Target, an acetyltransferase from Bombilactobacillus mellifer: MFISPQFVSDNLPVQLVLPDLNQAKALFAIIANHRDDLKPWMAWVTTVKSIEDEEAFLLNSQQQMYKQKLFLLTICVEGSPAGVITLYDLDFPNHHGKVSYWLSPQYQGHGIASRCLERVLAYAFNQLHLHKLQVWADAFNYKAQHVAQRMGFEHEATMKEELFFNDRYHDMEVFCYVNLAQNV

Starting design, an 89-residue minibinder: MSEEERELLELRKEVKKLAKKLRRELEEMAAESKKKKGKKTIEFRSAGFRFVIADDDDAEKALAIFNELLQAEFMLSAIDYELERVRRS

Folding the sequences together gives this model.
Amino acid sequence: MFISPQFVSDNLPVQLVLPDLNQAKALFAIIANHRDDLKPWMAWVTTVKSIEDEEAFLLNSQQQMYKQKLFLLTICVEGSPAGVITLYDLDFPNHHGKVSYWLSPQYQGHGIASRCLERVLAYAFNQLHLHKLQVWADAFNYKAQHVAQRMGFEHEATMKEELFFNDRYHDMEVFCYVNLAQNV
Amino acid sequence: MSEEERELLELRKEVKKLAKKLRRELEEMAAESKKKKGKKTIEFRSAGFRFVIADDDDAEKALAIFNELLQAEFMLSAIDYELERVRRS
Repeated sequence: MFISPQFVSDNLPVQLVLPDLNQAKALFAIIANHRDDLKPWMAWVTTVKSIEDEEAFLLNSQQQMYKQKLFLLTICVEGSPAGVITLYDLDFPNHHGKVSYWLSPQYQGHGIASRCLERVLAYAFNQLHLHKLQVWADAFNYKAQHVAQRMGFEHEATMKEELFFNDRYHDMEVFCYVNLAQNV
Repeated sequence: MSEEERELLELRKEVKKLAKKLRRELEEMAAESKKKKGKKTIEFRSAGFRFVIADDDDAEKALAIFNELLQAEFMLSAIDYELERVRRS
């Protein structure tokens, strides 16, 4: 199994690695200890109640990757699983998809999400031959919106009351990034 | 050339060789699988590579090889990204 090249963000060593069931314990510990920080923005947080639930998530993600329905990477910081970044809703006939991520609150504010997103964009555009990516963020998730904007994503739409979770409807802001380098 | 660039280029060469080998192995398995008419099939997809294989004991082996290929392909993308960064800094 290859280890991707390590890179540094704000003096923290970061690696993107493929999912493995042995990551479940560390990822679940972050989710369990930081639910209040993650739950407002992500419907799935309340469904992950045990290490076994996270193992099932990783296994299902691996199987979906074999069918190229999604592409999930574990964000490792300082040698330990610290978050996830995912290409999903992949539409190869039309060459677009979506990207989402979450990162341990311990490691937020260090540019890590941006640096991971740069590398996933490169993979999506150069290896998967996608043309357009979207980031969907809750209308009140200003941190995620700011990351998308800083990375050069442009606001495309507001999807009113698009998702239902935590007993309310959520407006979703949609940001897009179009691959402009394919002809140069 | 910096030492980082030299190391990345050497790694790229080795990963490209492995990816080529893995693709060839999967292509050979797919060709053998086509001789098994009437069996259910599983489709595997990677960037620029797609194959179908019979859903039997050989499918489990093909899944393992495909997982290695997927890792190699992501590694190549990551190496290329880091090469561009090093060359422009």

The site includes the target's residues 2 to 5, strand residues Leu16, Phe71 and Leu73, and helical stretches around Tyr66 and from Glu118 to Tyr123. The binder meets it mainly with its second helix, helped by its first helix and first strand. All structures and binding outcomes here come from computation, and none has been measured. Each mutant changes the template, the best binder so far, and is compared with it.

## Mutant 1: positions 46 and 75

Problem: Ser46 grazes the target's Gln68, and Met75 lies against target residues Phe2 to Pro5. What do Ser46→Asn and Met75→Lys do?

Solution: Predicted binding is weaker, and the template stays. Asn46 makes only glancing contacts, while Lys75 keeps just the target's Phe2. A long, charged side chain may suit this uncharged segment poorly, though either change could be responsible.

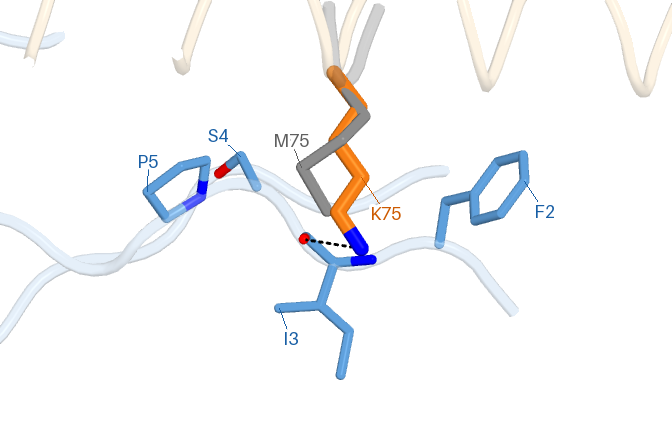
Met75→Lys beside target Phe2 to Pro5, with the old side chain gray, the new one orange and target residues blue. Throughout, dashed lines are the polar contacts of just the one model drawn; some don't hold up in repeat predictions, and the text doesn't count them.

## Mutant 2: positions 66, 67 and 82

Problem: The binder's Phe66 and Asn67 rest on the target's Tyr66. Glu82 touches target Pro5 and forms a salt bridge with target Arg119. How does a mutant with Phe66→Tyr, Asn67→Gln and Glu82→Ile fare?

Solution: It ranks far worse and is dropped. No reliable bound arrangement emerges, so new contacts cannot be read. Isoleucine cannot form the salt bridge, which may be part of the cause.

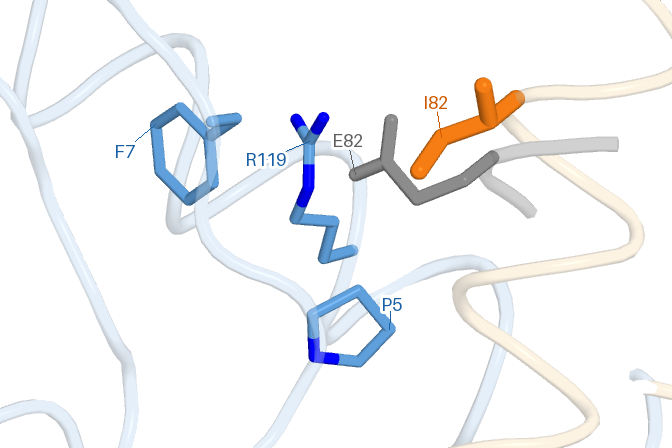
Glu82→Ile with target Pro5, Phe7 and Arg119.

## Mutant 3: positions 45 and 75

Problem: Arg45, on the first strand, makes a backbone-to-backbone hydrogen bond with target Tyr66 and touches target Gln68. Met75 covers target Phe2 to Pro5. What follows from Arg45→Tyr and Met75→Thr?

Solution: The modelled interaction gets stronger, and this mutant becomes the template. Tyr45 keeps both contacts and adds the target's Lys67, while Thr75 sits against target Ser4. A neutral ring may be a better neighbor for lysine than arginine is, and a short side chain may fit better at 75. Their shares are unknown.

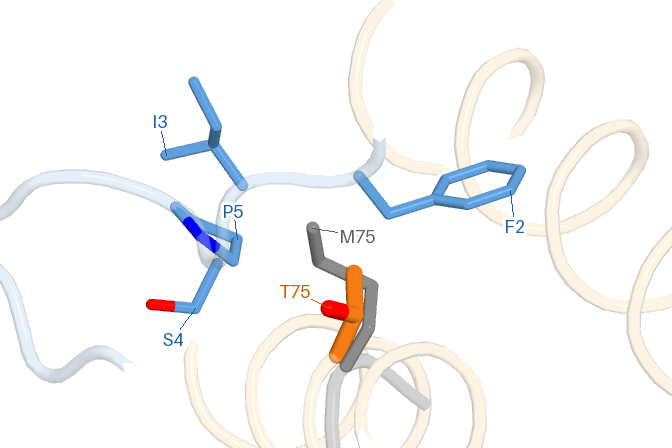
Met75→Thr beside target Phe2, Ile3, Ser4 and Pro5.

## Mutant 4: position 14

Problem: Glu14, in the first helix, only brushes the target's Phe2. Does Glu14→Ile matter?

Solution: The change is predicted to be neutral and is not kept. Ile14 finds no lasting contact, suggesting that this position lies outside the working interface.

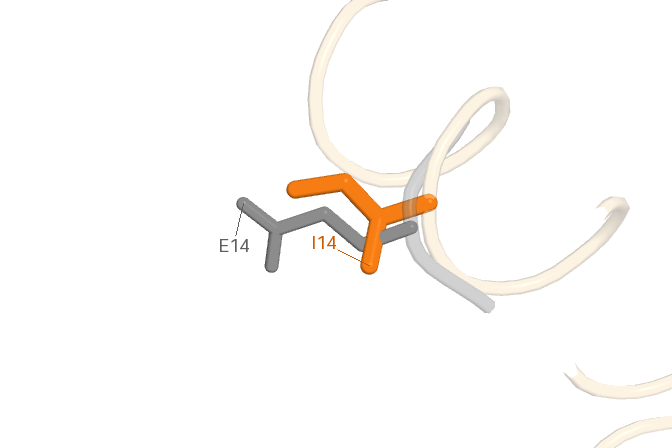
Glu14→Ile, with no target residue near enough to draw.

## Mutant 5: position 82

Problem: Glu82 pairs its negative charge with the target's Arg119. What happens with Glu82→Leu?

Solution: Computed binding goes down, so Glu82 stays. Leu82 hardly reaches that arginine, and nearby packing shifts, with Ile79 leaving target Pro5. The lost charge pair is the likely cost.

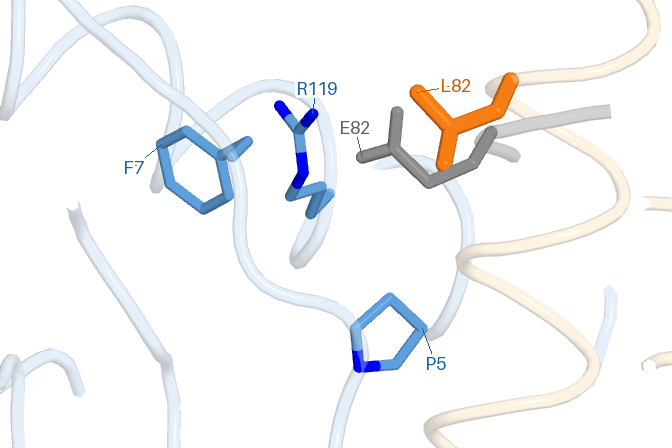
Glu82→Leu with target Pro5, Phe7 and Arg119.

## Mutant 6: position 82 again

Problem: Glutamine has nearly the shape of glutamate but no charge. How does Glu82→Gln fare opposite the target's Arg119?

Solution: It ranks worse and is set aside. Gln82 hydrogen-bonds to that arginine, and the binder's Arg85 now lies near another positive charge, target Arg115. Together with the leucine result, this suggests that the negative charge itself matters.

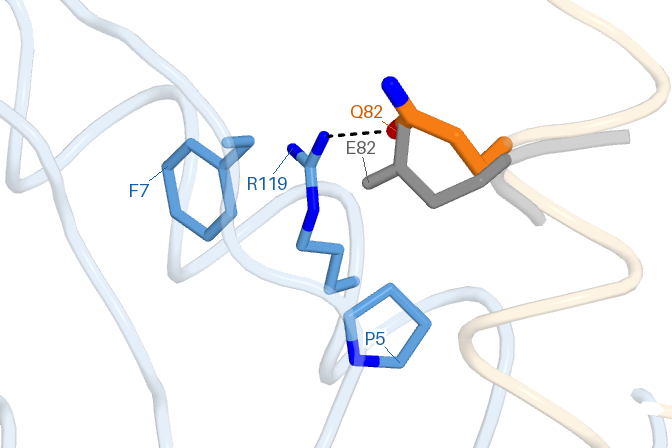
Glu82→Gln near target Pro5, Phe7 and Arg119.

## Mutant 7: position 18

Problem: The binder's Leu18, in the first helix, leans on the target's Phe2. What is the effect of Leu18→Ile?

Solution: Predicted binding is about the same, and the template is unchanged. Ile18 touches the same ring, so either hydrophobic shape seems to serve. Some contacts of binder residues 44 and 45 disappear without evident cost.

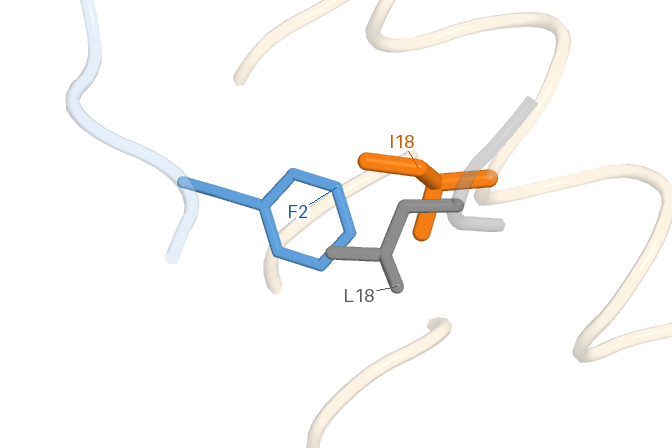
Leu18→Ile beside target Phe2.

## Mutant 8: positions 45, 58 and 81

Problem: Tyr45 lies along target residues 66 to 68, and Asp58 has no regular contact. Tyr81 rests on the target's Glu118 and Arg119, hydrogen-bonding to the glutamate. What do Tyr45→Lys, Asp58→Asn and Tyr81→Leu do?

Solution: The modelled interaction gets weaker, and none is kept. Lys45 retains the backbone bond but loses target Lys67, and Asn58 stays out of contact. Leu81 still packs but has no hydroxyl for the hydrogen bond. The loss at either 45 or 81 could explain the result.

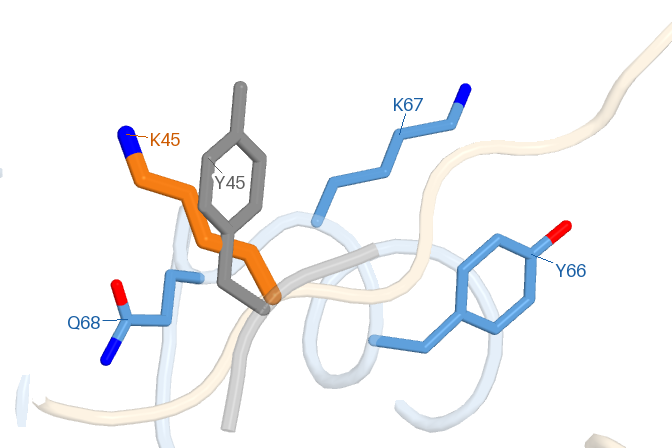
Tyr45→Lys with target Tyr66, Lys67 and Gln68.

## Mutant 9: positions 8 and 14

Problem: Leu8 and Glu14 just skim the target's Pro5 and Phe2, respectively. What comes of Leu8→Glu and Glu14→Asp?

Solution: The pair is predicted to be deleterious and is discarded. Neither new residue holds a contact, and Thr75 leaves target Ser4. The contacts explain little here, although aspartate's low helix propensity could contribute.

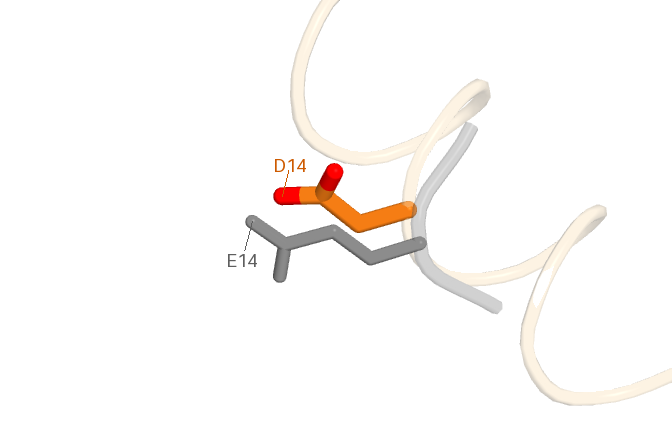
Glu14→Asp, with no target residue within drawing range.

## Mutant 10: position 74

Problem: Phe74 nestles among the target's Ser4, Leu16, Phe71, Leu73 and Tyr123. How does Phe74→His fare?

Solution: Computed binding goes down sharply, so Phe74 stays. The mutant has no dependable placement on the target. Histidine's smaller, polar ring probably suits this largely hydrophobic pocket poorly, which points to Phe74 as an anchor.

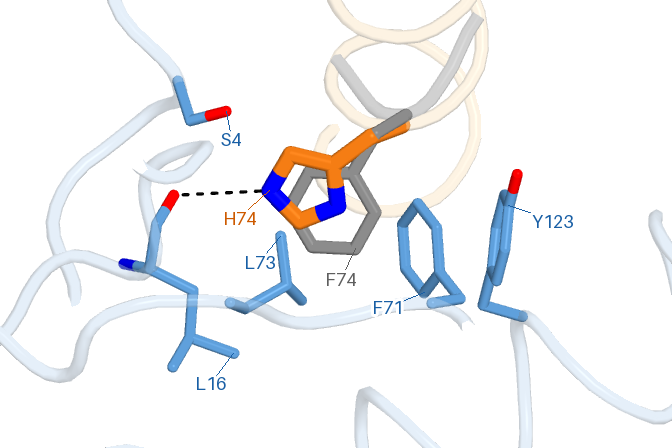
Phe74→His among target Ser4, Leu16, Phe71, Leu73 and Tyr123.

## Mutant 11: position 66

Problem: The binder's Phe66 sits against the target's Tyr66. What does Phe66→Gln do?

Solution: Predicted binding is weaker, and the phenylalanine is retained. Gln66 still touches the tyrosine, but a flexible amide probably covers it less well than a nonpolar ring does.

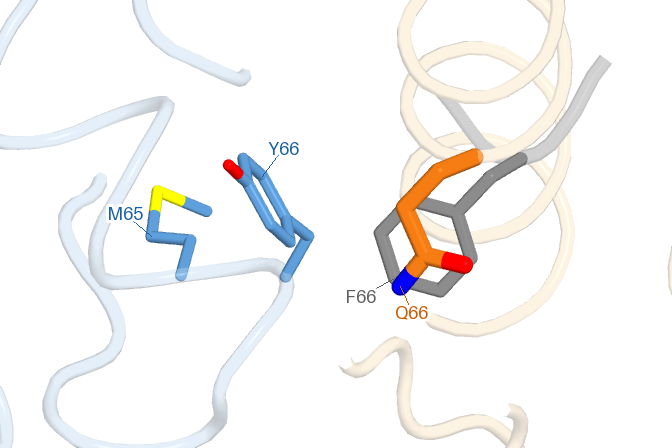
Binder Phe66→Gln with target Met65 and Tyr66.

## Mutant 12: positions 47 and 67

Problem: In the current template, Ala47 sits in a loop with no persistent contact, and Asn67 grazes the target's Leu18. What results from Ala47→Leu and Asn67→Arg?

Solution: This mutant ranks better and takes over as the template. Leu47 reaches target Gln127, and Arg67 lies against target Tyr66. Both longer side chains seem to bridge gaps, so the gain cannot be assigned to just one.

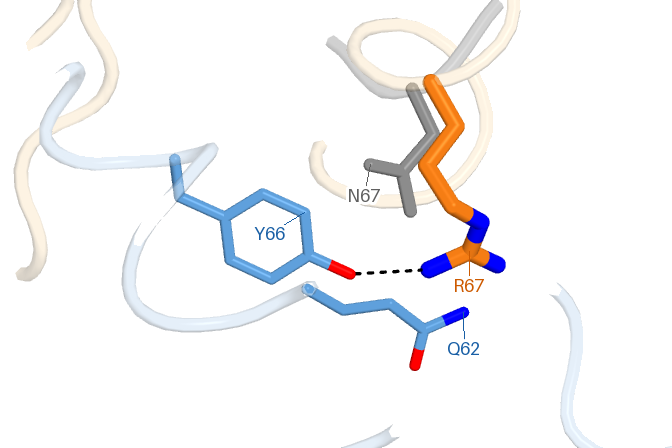
Asn67→Arg with target Gln62 and Tyr66.

## Mutant 13: position 44

Problem: Phe44, on the first strand, also presses on the target's Tyr66. What is the effect of Phe44→Leu?

Solution: The change is predicted to be beneficial and joins the template. Leu44 keeps the tyrosine contact, and the binder's Leu70 now packs against target Met65. A smaller hydrophobic side chain may let this crowded region settle more closely.

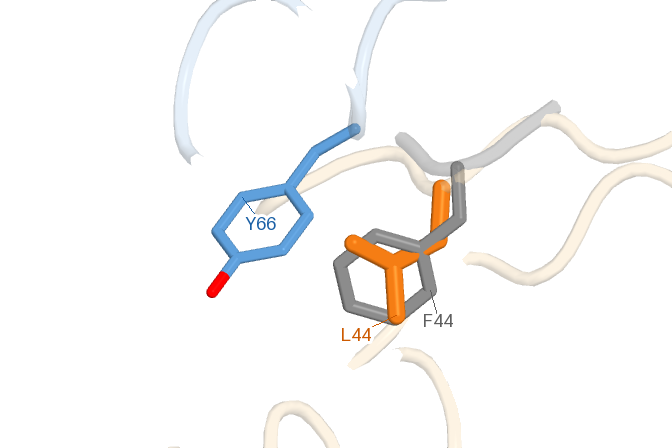
Phe44→Leu beside target Tyr66.

## Mutant 14: position 78

Problem: Ala78 lightly touches the target's Ser4 and Pro5. Does Ala78→Val make a difference?

Solution: Computed binding holds level, and Ala78 stays. Val78 packs against target Pro5 and Thr75 gains target Phe2, but Ser77 loses target Gln127. The gains and the loss may cancel.

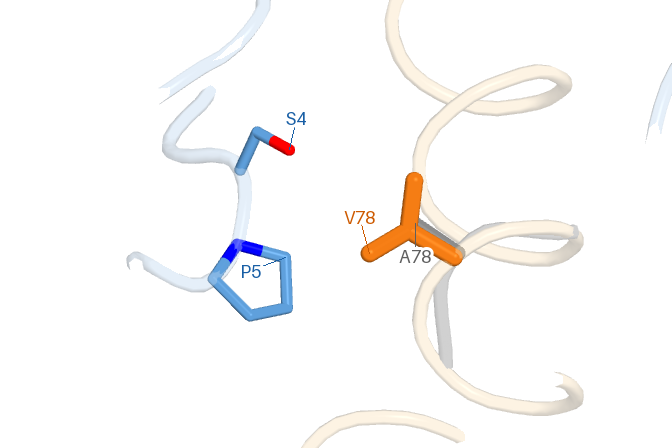
Ala78→Val beside target Ser4 and Pro5.

## Mutant 15: positions 8 and 67

Problem: Leu8 brushes the target's Pro5. Arg67 lies against target Gln62 and Tyr66 and hydrogen-bonds to the tyrosine. How do Leu8→Gln and Arg67→Lys fare?

Solution: The modelled interaction gets weaker, so both are dropped. Gln8 has no stable contact. Lys67 of the binder turns to a salt bridge with target Asp20, and Leu70 loses target Met65. The bridge may not replace arginine's flat, hydrogen-bonding group at the tyrosine, though both mutants lacking Leu8 rank worse, so that position may matter too.

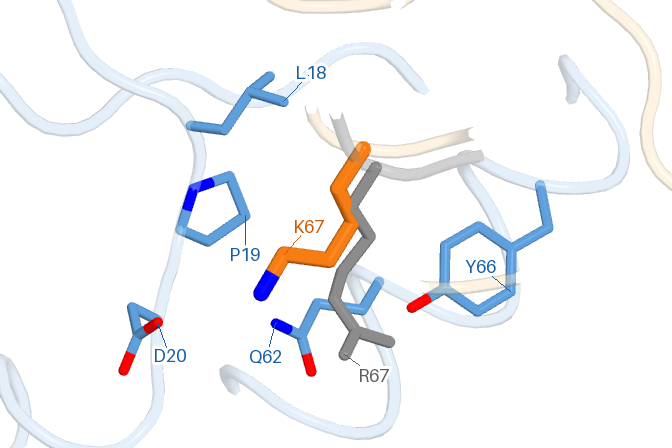
Arg67→Lys with target Leu18, Pro19, Asp20, Gln62 and Tyr66.

## Mutant 16: positions 44 and 45

Problem: Leu44 packs against the target's Tyr66. Tyr45 bonds to that residue's backbone and touches target Lys67 and Gln68. What happens with Leu44→Arg and Tyr45→Leu?

Solution: Predicted binding is much weaker, and the template stands. Arg44 touches target Tyr66 and bonds to its backbone, but Leu45 loses the backbone pairing and only skims target Gln68. Leu47 leaves target Gln127, and Arg67 trades its tyrosine hydrogen bond for target Pro19 and Asp20. The two changes together appear to unsettle this whole edge of the interface.

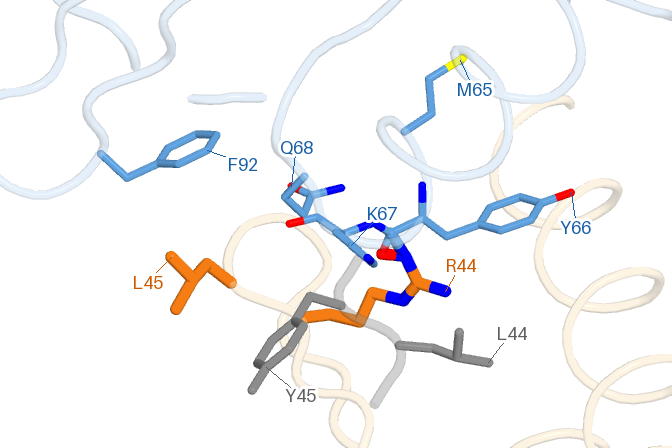
Leu44→Arg and Tyr45→Leu near target Met65 to Gln68 and Phe92, with the old binder laid onto the new pose.

## Mutant 17: positions 67 and 71

Problem: Arg67 engages the target's Gln62 and Tyr66. Gln71 touches target Ile3 and Leu18 and hydrogen-bonds to the leucine's backbone. What do Arg67→Ile and Gln71→Trp do?

Solution: The mutant ranks far worse and is not kept. Ile67 touches target Met65 and Tyr66 but cannot hydrogen-bond through its side chain. Trp71 spreads over target Ser4 and Leu16 to Leu18 and bonds to the backbone of target Phe2. Meanwhile, Leu70 loses target Leu18 and Met65, and Tyr45 loses its backbone pairing with target Tyr66. The bulky ring may displace its neighbors, but its effect is not isolated.

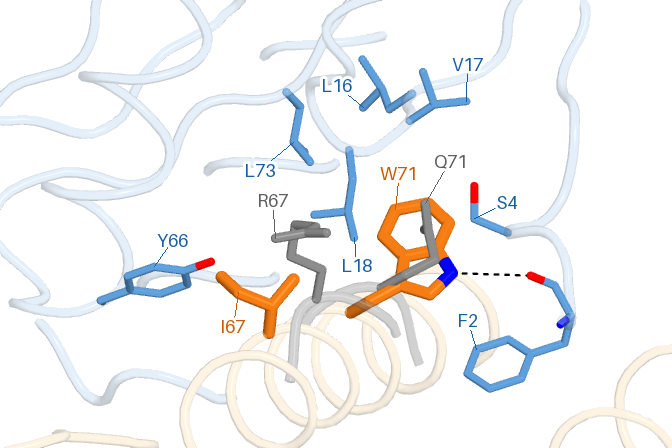
Arg67→Ile and Gln71→Trp with target Phe2, Ser4, Leu16 to Leu18, Tyr66 and Leu73.

## Mutant 18: positions 49, 63 and 75

Problem: Phe49, on the second strand, has no sustained target contact, and Leu63 rests on target Tyr66. Thr75 touches target Ile3 and Ser4 and bonds to the serine's backbone. What follows from Phe49→Val, Leu63→Arg and Thr75→Ser?

Solution: Computed binding goes up, and all three enter the template. Val49 remains out of contact, Arg63 keeps the tyrosine, and Ser75 bonds to the backbone of target Ile3. Leu11 gains target Pro5, Phe74 gains target Arg119, and Leu47 bonds through its backbone to target Gln68. A small hydroxyl side chain at 75 may allow a closer fit, though any of the changes could contribute.

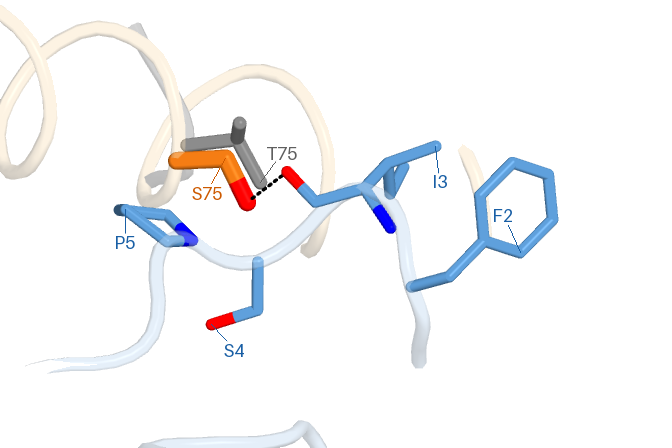
Thr75→Ser beside target Phe2, Ile3, Ser4 and Pro5.

## The resulting design

Mutant 18 is the best overall. It ranks far better than the start, and its interface is predicted with confidence. It carries Phe44→Leu, Arg45→Tyr, Ala47→Leu, Phe49→Val, Leu63→Arg, Asn67→Arg and Met75→Ser.

Final sequence: MSEEERELLELRKEVKKLAKKLRRELEEMAAESKKKKGKKTIELYSLGVRFVIADDDDAEKARAIFRELLQAEFSLSAIDYELERVRRS

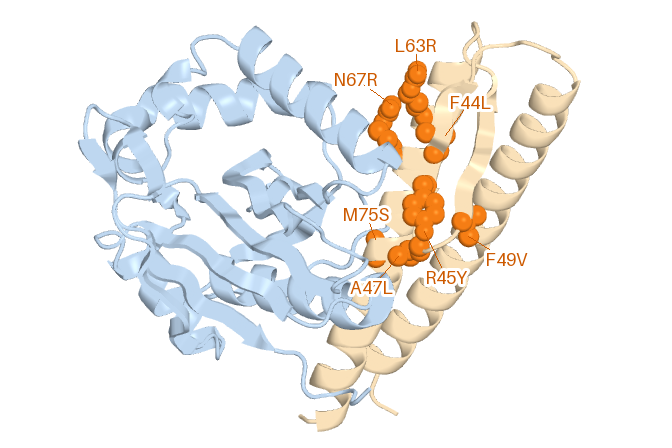
The final complex, with the target pale blue, the binder pale orange and side chains that differ from the start as orange spheres.

## What this target wants

The predictions favor Phe74 in the hydrophobic pocket formed by the target's Leu16, Phe71, Leu73 and Tyr123, and a negative charge at 82 facing target Arg119. Around the target's Tyr66, they favor the binder's Phe66 and leucine over phenylalanine at 44. Each of these is supported by a single change.

With less certainty, because changes came together, they favor Tyr45 along target residues 66 to 68, Leu47 at target Gln127, Arg67 at target Tyr66 and a small hydroxyl side chain at 75. The same caution applies to keeping Leu8, Gln71 for bonding to the target's backbone, and Tyr81 for bonding to target Glu118. Positions 14, 18 and 78 each tolerate the hydrophobic replacement tried.

The predictions argue against polar replacements at 66 and 74, an uncharged residue at 82 and, more tentatively, lysine at 75 or great bulk at 71. They also discourage adding contacts at the expense of the established packing and hydrogen bonds around the target's Tyr66.